Student: The residue that stands out here is a glutamate, set in an acidic helix where the antibody's heavy-chain loops converge. It belongs to our target, a bacterial HicB-like antitoxin domain protein.

Target sequence: MKTTIYNAIITEENGGYVALNPEYDVASQGDTVEIALANLQEALELYLEEVKDSKKVRLHHTFLTTFSL

Starting antibody Fv: VH: QVQLVQSGAEVKKPGSSVKVSCKASGGTFSSPGKGWVRQAPGQGLEWVGSVFPYLGETNYARKFQGRVTITADKSSNIAYMELTSLRFEDTAVYYCARRGLYRSDDRYRLAAHGMAVWGQGTTVTVSS VL: QSALTQPPSASGSPGQSVTISCTGTYNDVGNLDRVSWYQQHAGKVPKLMIFEVTKRPSGVPDRFSGSKSGNTASLTVSGLQAEDEADYYCSSYDSRLRIIVFGGGTKLTVL

The two are predicted to dock like this:
Amino acid sequence: MKTTIYNAIITEENGGYVALNPEYDVASQGDTVEIALANLQEALELYLEEVKDSKKVRLHHTFLTTFSL
Amino acid sequence: QVQLVQSGAEVKKPGSSVKVSCKASGGTFSSPGKGWVRQAPGQGLEWVGSVFPYLGETNYARKFQGRVTITADKSSNIAYMELTSLRFEDTAVYYCARRGLYRSDDRYRLAAHGMAVWGQGTTVTVSS
Amino acid sequence: QSALTQPPSASGSPGQSVTISCTGTYNDVGNLDRVSWYQQHAGKVPKLMIFEVTKRPSGVPDRFSGSKSGNTASLTVSGLQAEDEADYYCSSYDSRLRIIVFGGGTKLTVL
Repeated sequence: MKTTIYNAIITEENGGYVALNPEYDVASQGDTVEIALANLQEALELYLEEVKDSKKVRLHHTFLTTFSL
Repeated sequence: QVQLVQSGAEVKKPGSSVKVSCKASGGTFSSPGKGWVRQAPGQGLEWVGSVFPYLGETNYARKFQGRVTITADKSSNIAYMELTSLRFEDTAVYYCARRGLYRSDDRYRLAAHGMAVWGQGTTVTVSS
Repeated sequence: QSALTQPPSASGSPGQSVTISCTGTYNDVGNLDRVSWYQQHAGKVPKLMIFEVTKRPSGVPDRFSGSKSGNTASLTVSGLQAEDEADYYCSSYDSRLRIIVFGGGTKLTVL
């Protein structure tokens, strides 16, 4: 069974966590990082069931980095 | 559109068990979490329990603890609710339901606990 | 397990507004915005009208609105129409017990 990898960006907000999938702009929340991620998995699964194949993106190498000013 | 399709009506004797299935038509991934709600004749809605496969969590209403088992089979995309030691007061329509997405700030978000999609219901009658 | 308190009935004339209350505790209503409202016509499956206290799913008319003050949530139906005659249930998440609770339901009659 093939597993597709999806990206998540986790941000602490309002005493909890928000998990964002940047490719589809789908988000979820939870009281812990684990809960936020589990909810994002469910949210993305629901989103992908509803969108047309033409709107599904190819996953490319994505890098997250930081820099200072 | 995704629909939740439940197994057919059941007539059971007191002390026996019932297992109700709930399948998402049109789904291609592991089932999202499912909630189970029942309604006895002339009565209100009553939460039975929920399963959240990605979280690895299953929760039951206290009155059903020890008699109910809620599962999800990822390979078949089917959720189940099994209720054992049936009593006359377990006569009800049993619904499966799941959360839905909403749009906020041009972004899709999962509703926290609101059940947007409901199955057609499964009537379970417990009689001698 | 905790239950939410709703009036058993409510009524109003066409064009008027009706508010249905849903009273719980700090742990199920007061602390988080997790209250939902469901409409159920006789013989039909429940329909989600409001979630997270104030939000409407797509397709629900804006004459349905939700609010919360302290441990009491409210559903307001303005511009009453005959089709609004139904049973209404509130529901919420009890964060201490990690369970879902429902109110007893309110039968709304349009006079």

Tutor: That is target Glu42, numbering sequentially along each chain rather than by an antibody scheme. All the structures and shifts in binding we discuss come from computation, not measurement. Heavy CDR-H1 and CDR-H2 lie along that helix, while CDR-H3 crosses it to reach a strand around target Asp25 and Ala27. Each variant is built on the running best and compared with it.

Student: What does heavy Ser31Gly do, in CDR-H1?

Tutor: It is computed to be about neutral, so the start remains the running best. The serine only grazes target Glu45, and the glycine brushes Leu46 and Glu49. Heavy Thr28 gains a hydrogen bond to target Glu49, but heavy Pro32 and Gly33 lose their hold around Glu42, so gains and losses may cancel.

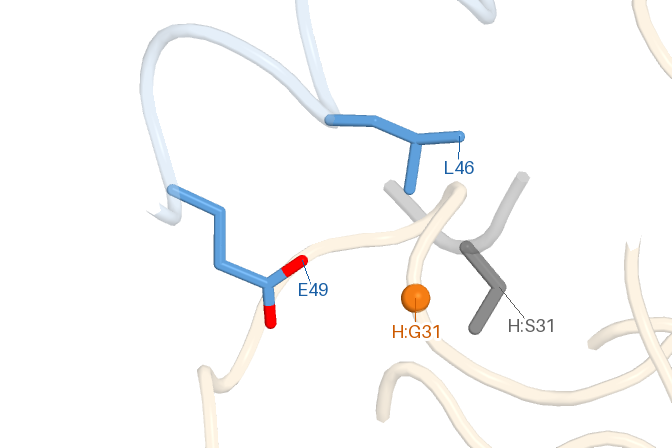
Heavy Ser31Gly near target Leu46 and Glu49, with the old side chain gray, the new one orange and target residues blue. Throughout, dashed lines are the polar contacts of just the one model drawn; a bond that most other predictions lack is treated as absent in the text.

Student: How about heavy Gly27Asn + Tyr54Lys + Tyr108Arg?

Tutor: Together they are computed to be unfavorable. Heavy Gly27 hardly reaches the target, but Tyr54 lies along the helix and hydrogen-bonds to target Glu45. Heavy Tyr108 pairs its backbone with target Asp25 and Ala27 and rests against Tyr47. Losing those aromatic rings may outweigh adding positive charge, though the variant has no reliable pose to check.

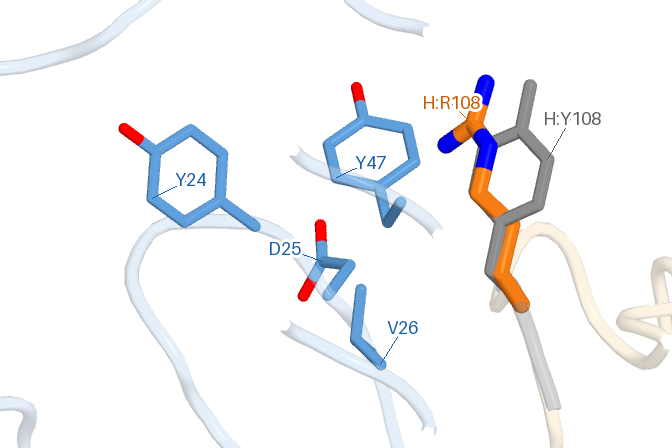
Heavy Tyr108Arg with target Tyr24, Asp25, Val26 and Tyr47.

Student: And heavy Ser30His + Pro32Arg + Arg99Asn?

Tutor: This set is also computed to be unfavorable, and its placement is uncertain. In the running best, the heavy Ser30 backbone bonds to target Glu45, and heavy Pro32 sits against Glu42 and Leu46. Heavy Arg99 forms a salt bridge with target Glu42 and a hydrogen bond to Asn39. Asparagine cannot supply that charge, but the blame could be shared.

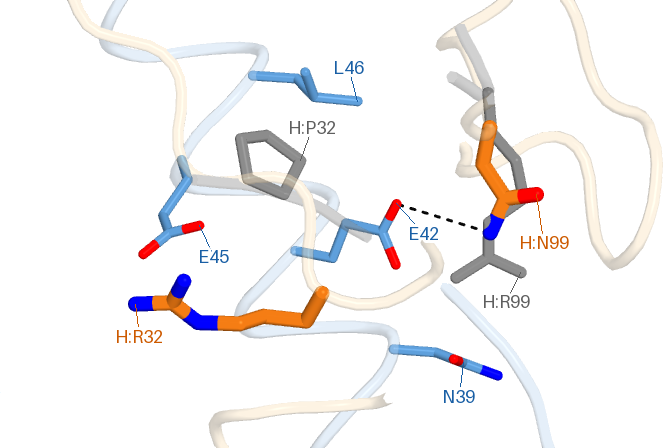
Heavy Pro32Arg and Arg99Asn with target Asn39, Glu42, Glu45 and Leu46.

Student: What happens with heavy Leu110Lys, in CDR-H3?

Tutor: It is computed to be strongly unfavorable. The leucine nestles against target Asn39, Glu42 and Ala43, and with lysine no dependable pose emerges. Despite the nearby glutamate, I infer that this spot suits a compact nonpolar side chain, since tucking a charge into an interface means stripping away its water.

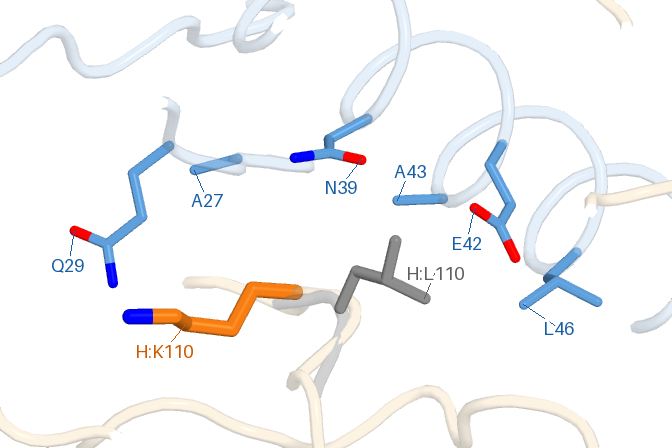
Heavy Leu110Lys with target Ala27, Gln29, Asn39, Glu42, Ala43 and Leu46.

Student: What about heavy Arg99Gln by itself?

Tutor: That change is computed to be strongly unfavorable too, leaving the binding mode unresolved. Glutamine can make hydrogen bonds, but it is shorter and uncharged. The likely loss is arginine's guanidinium group, which engages target Asn39 while pairing with the charge of Glu42.

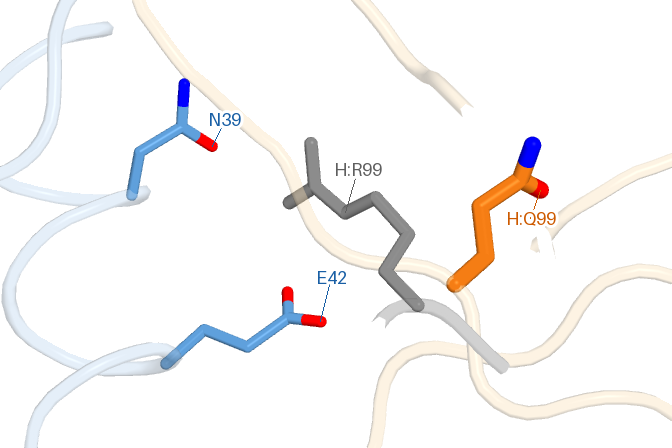
Heavy Arg99Gln laid onto the earlier design's pose, with target Asn39 and Glu42.

Student: Where does heavy Pro32Ser come out?

Tutor: It is computed to make little difference, so we keep proline. Serine still meets target Glu42, gives up Leu46 and adds a backbone hydrogen bond to Glu45, which heavy Ser31 now bonds to as well. Polar contacts seem to make up for the lost nonpolar one.

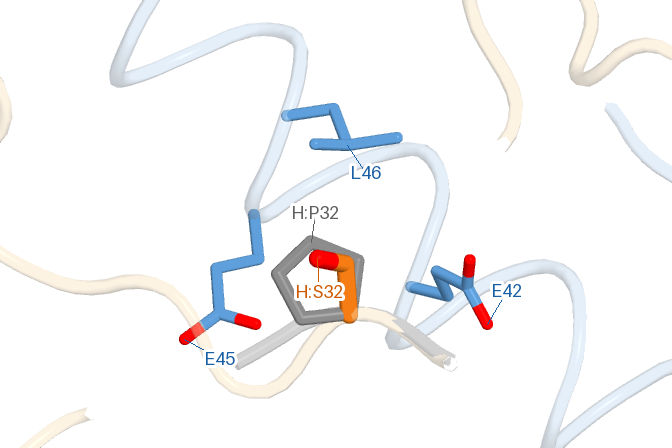
Heavy Pro32Ser with target Glu42, Glu45 and Leu46.

Student: And light Val35Ala, in CDR-L1?

Tutor: Predicted binding is essentially unchanged, and the change is not kept. Neither valine nor alanine makes lasting contact with the target, so trimming this side chain takes nothing obvious from the interface.

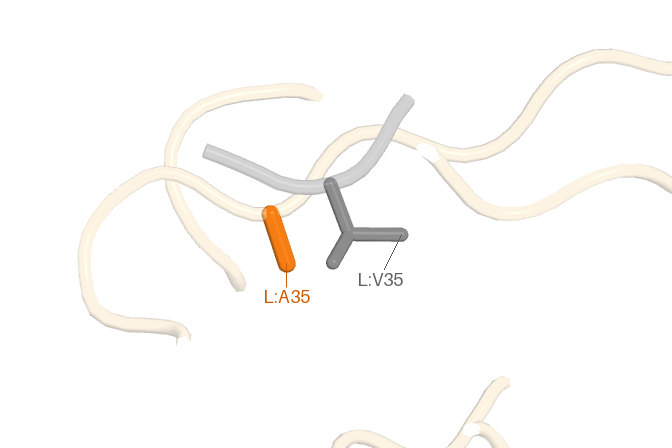
Light Val35Ala, with no target residue close enough to draw.

Student: How does heavy Tyr54Gln fare, in CDR-H2?

Tutor: It is computed to be roughly neutral, and tyrosine stays. Glutamine loses the ring's packing against target Glu42 and Glu45, but still touches Ala38 and Gln41 and hydrogen-bonds to Glu45. Apparently the ring is dispensable when an amide can preserve that bond.

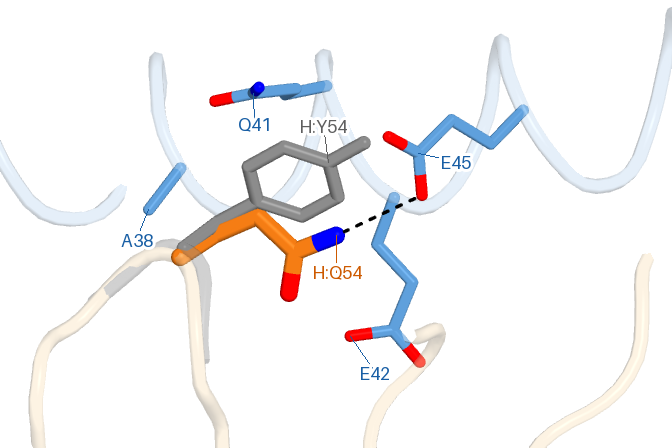
Heavy Tyr54Gln with target Ala38, Gln41, Glu42 and Glu45.

Student: What of heavy Tyr54Asp + Leu101Gln + Arg107Gly?

Tutor: The combination is computed to be strongly unfavorable, with no trustworthy pose. Aspartate would bring negative charge toward target Glu45. Glutamine replaces a leucine that covers the nonpolar patch of target Ala43, Leu46 and Tyr47. Glycine removes an arginine that lies over target Leu20 and Ala27 and forms a salt bridge with Asp25. Any of these could hurt.

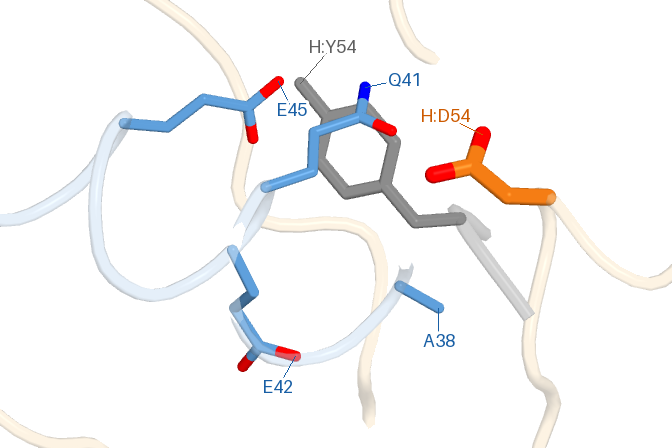
Heavy Tyr54Asp with target Ala38, Gln41, Glu42 and Glu45.

Student: Suppose we take heavy Tyr54Leu + Arg99His + Leu110His.

Tutor: That is computed to be highly unfavorable, and the complex is again poorly defined. Leucine has no side-chain donor for target Glu45. Histidine, shorter than arginine and mostly uncharged, is a doubtful partner for target Glu42, and at heavy 110 it puts a polar ring against Ala43. Their separate effects are unknown.

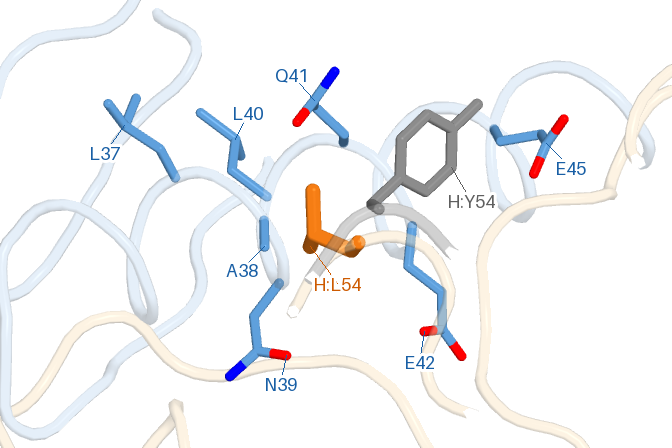
Heavy Tyr54Leu laid onto the earlier design's pose, with target residues including Ala38, Gln41, Glu42 and Glu45.

Student: What does heavy Ala112Leu do, in CDR-H3?

Tutor: It is computed to be favorable and becomes the running best. Alanine makes no steady contact, whereas leucine reaches target Gln29 on the strand and Asn39 on the helix. The larger side chain probably fills unused space. Even polar residues offer carbon atoms for a leucine to lean on.

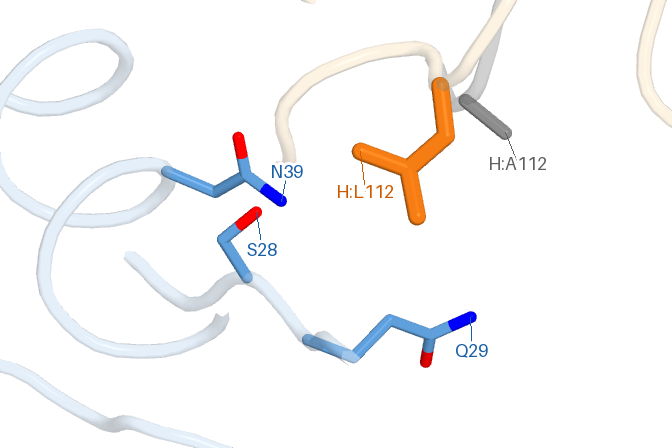
Heavy Ala112Leu with target Ser28, Gln29 and Asn39.

Student: On that background, what about heavy Phe29Gln + Gly33Tyr + Tyr108Asp?

Tutor: They are computed to be unfavorable, and the pose shifts. Heavy Phe29 spreads over target Glu45, Leu48 and Glu49, while glutamine only skims Glu45. Heavy Tyr33 keeps the backbone bond to target Glu42. Heavy Asp108 loses the strand pairing and the packing with target Tyr47 and Val51, and Asp25 may repel it. Heavy Arg107 also slips off target Leu20 and Asp25. New helix contacts from heavy Phe52 apparently do not compensate.

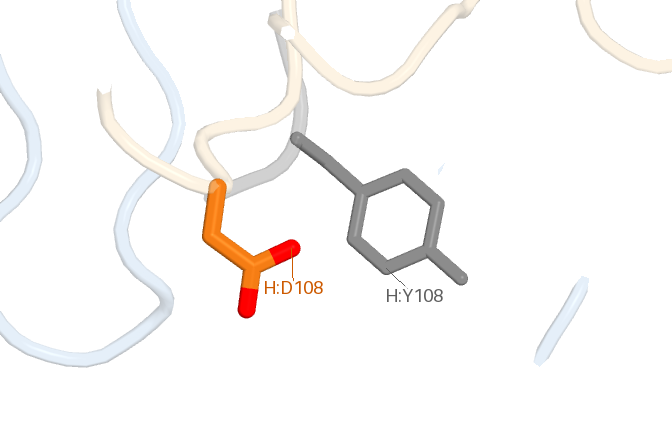
Heavy Tyr108Asp with the old binder laid onto the new pose and no target residue close enough to draw.

Student: And heavy Gly27Thr + Arg98His + Arg107Lys + Leu110Tyr?

Tutor: This variant is computed to be strongly unfavorable and cannot be placed with confidence. Heavy Gly27 is peripheral, but in the running best heavy Arg98 forms a salt bridge with target Glu50, which histidine would probably weaken. Lysine keeps the charge of heavy Arg107 without its flat guanidinium, and tyrosine may crowd the space by target Ala43. No single cause stands isolated.

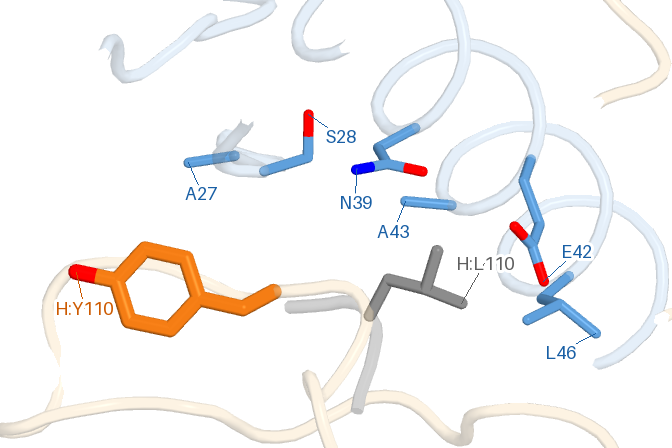
Heavy Leu110Tyr with target Ala27, Ser28, Asn39, Glu42, Ala43 and Leu46.

Student: How do heavy Phe29Tyr + Gly33Ser + Tyr54Asn compare?

Tutor: They are computed to be favorable, and all carry forward in the new running best. Heavy Tyr29 preserves phenylalanine's contacts. Heavy Ser33 keeps the backbone bond to target Glu42 and adds one from its hydroxyl. Heavy Asn54 covers less of the helix than tyrosine but hydrogen-bonds to target Gln41 as well as Glu45. A bond to Glu45 also passes from heavy Ser30 to Ser31. The richer polar network plausibly helps, though credit belongs to the set.

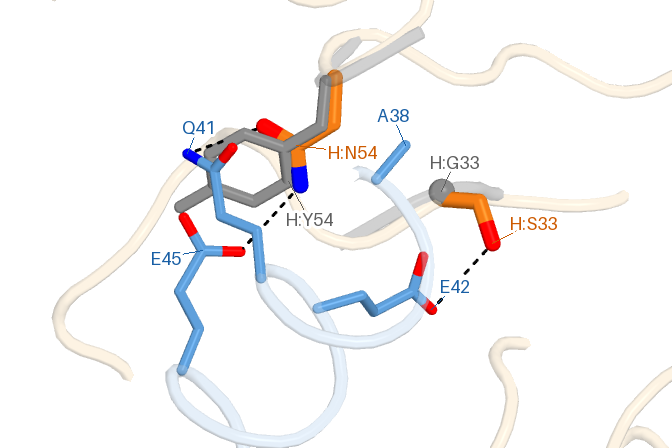
Heavy Tyr54Asn and Gly33Ser with target Ala38, Gln41, Glu42 and Glu45.

Student: What about heavy Ser31Gly + Ser104Glu + Arg109Tyr + light Val29Pro?

Tutor: This group is computed to be favorable, so it becomes the running best. Heavy Gly31 gives up serine's hydrogen bond to target Glu45, and heavy Tyr109 touches Ala27 as arginine does. Heavy 104 and light 29 have no steady target contact before or after. Heavy Arg98 regains its salt bridge with target Glu50, but the changed residues' own contacts do not explain the gain.

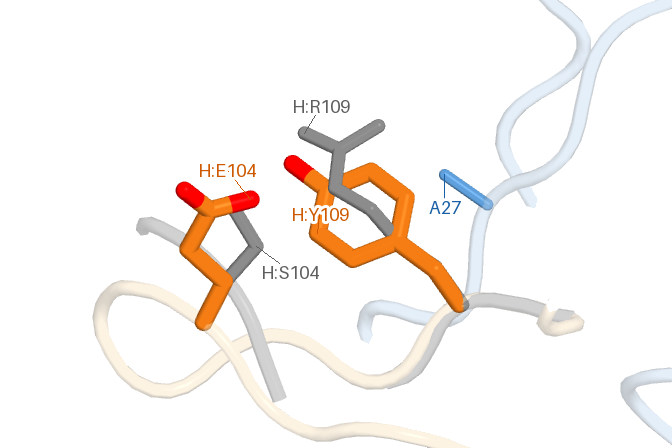
Heavy Arg109Tyr and Ser104Glu with target Ala27.

Student: And heavy Tyr29Trp + Arg99Lys + Leu110Pro?

Tutor: The result is computed to be strongly unfavorable. Tryptophan keeps tyrosine's contacts. Lysine retains the salt bridge with target Glu42 but loses the bond to Asn39. Proline touches target Ser28 and Ala43, abandons Asn39 and Glu42, and may strain the loop. New contacts from heavy Val2 and Phe52 do not rescue it. I suspect the CDR-H3 changes, since both positions also fare badly when changed singly.

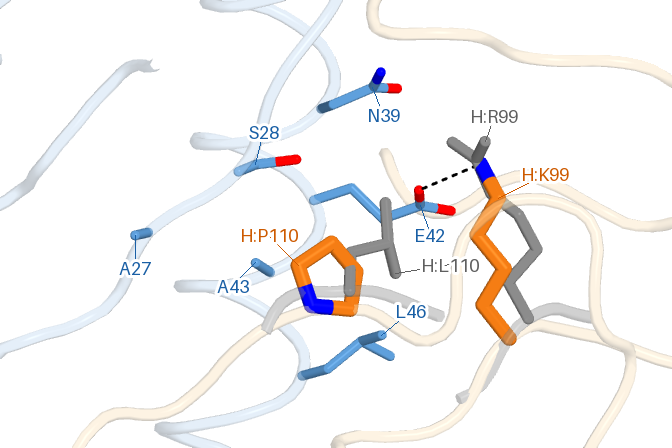
Heavy Leu110Pro and Arg99Lys with target Ala27, Ser28, Asn39, Glu42, Ala43 and Leu46.

Student: What does light Arg96Ser do, in CDR-L3?

Tutor: It is computed to be about neutral and is not kept. Neither residue has a persistent contact with the target, so this positive charge seems to contribute little despite the acidic site.

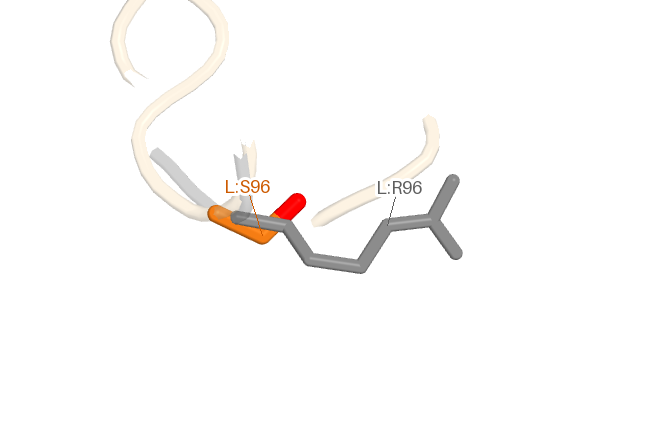
Light Arg96Ser, with no target residue near enough to draw.

Student: Which design is best overall?

Tutor: The one carrying heavy Phe29Tyr + Ser31Gly + Gly33Ser + Tyr54Asn + Ser104Glu + Arg109Tyr + Ala112Leu + light Val29Pro. It is computed to be far more favorable than the start, with moderate confidence in the modelled interface.

Its sequence is: VH: QVQLVQSGAEVKKPGSSVKVSCKASGGTYSGPSKGWVRQAPGQGLEWVGSVFPNLGETNYARKFQGRVTITADKSSNIAYMELTSLRFEDTAVYYCARRGLYREDDRYYLALHGMAVWGQGTTVTVSS VL: QSALTQPPSASGSPGQSVTISCTGTYNDPGNLDRVSWYQQHAGKVPKLMIFEVTKRPSGVPDRFSGSKSGNTASLTVSGLQAEDEADYYCSSYDSRLRIIVFGGGTKLTVL

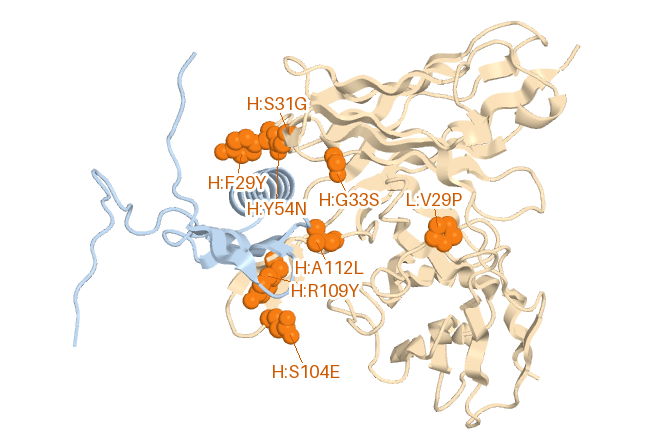
The whole final complex, with the target pale blue, the binder pale orange and side chains that differ from the start as orange spheres.

Student: So what does this target want from a binder?

Tutor: The predictions favor an interface carried by the heavy chain. The clearest preferences are arginine at heavy 99, joining target Asn39 and Glu42, leucine at heavy 110 against Ala43, and leucine at heavy 112 beside Gln29 and Asn39.

With evidence only from combined changes, they favor keeping heavy Leu101 on the nonpolar patch, heavy Tyr108 along the target strand, and heavy Arg98 and Arg107 facing target Glu50 and Asp25. Along the helix, they lean toward an aromatic ring at heavy 29 over target Leu48, and small hydrogen-bond donors at heavy 33 and 54 for target Glu42, Gln41 and Glu45.

They argue against replacing heavy Arg99 or Leu110, and probably against acidic side chains facing target Asp25 or Glu45. Adding positive charge just because the target is acidic is not enough: the side chain also has to fit its spot and reach a partner.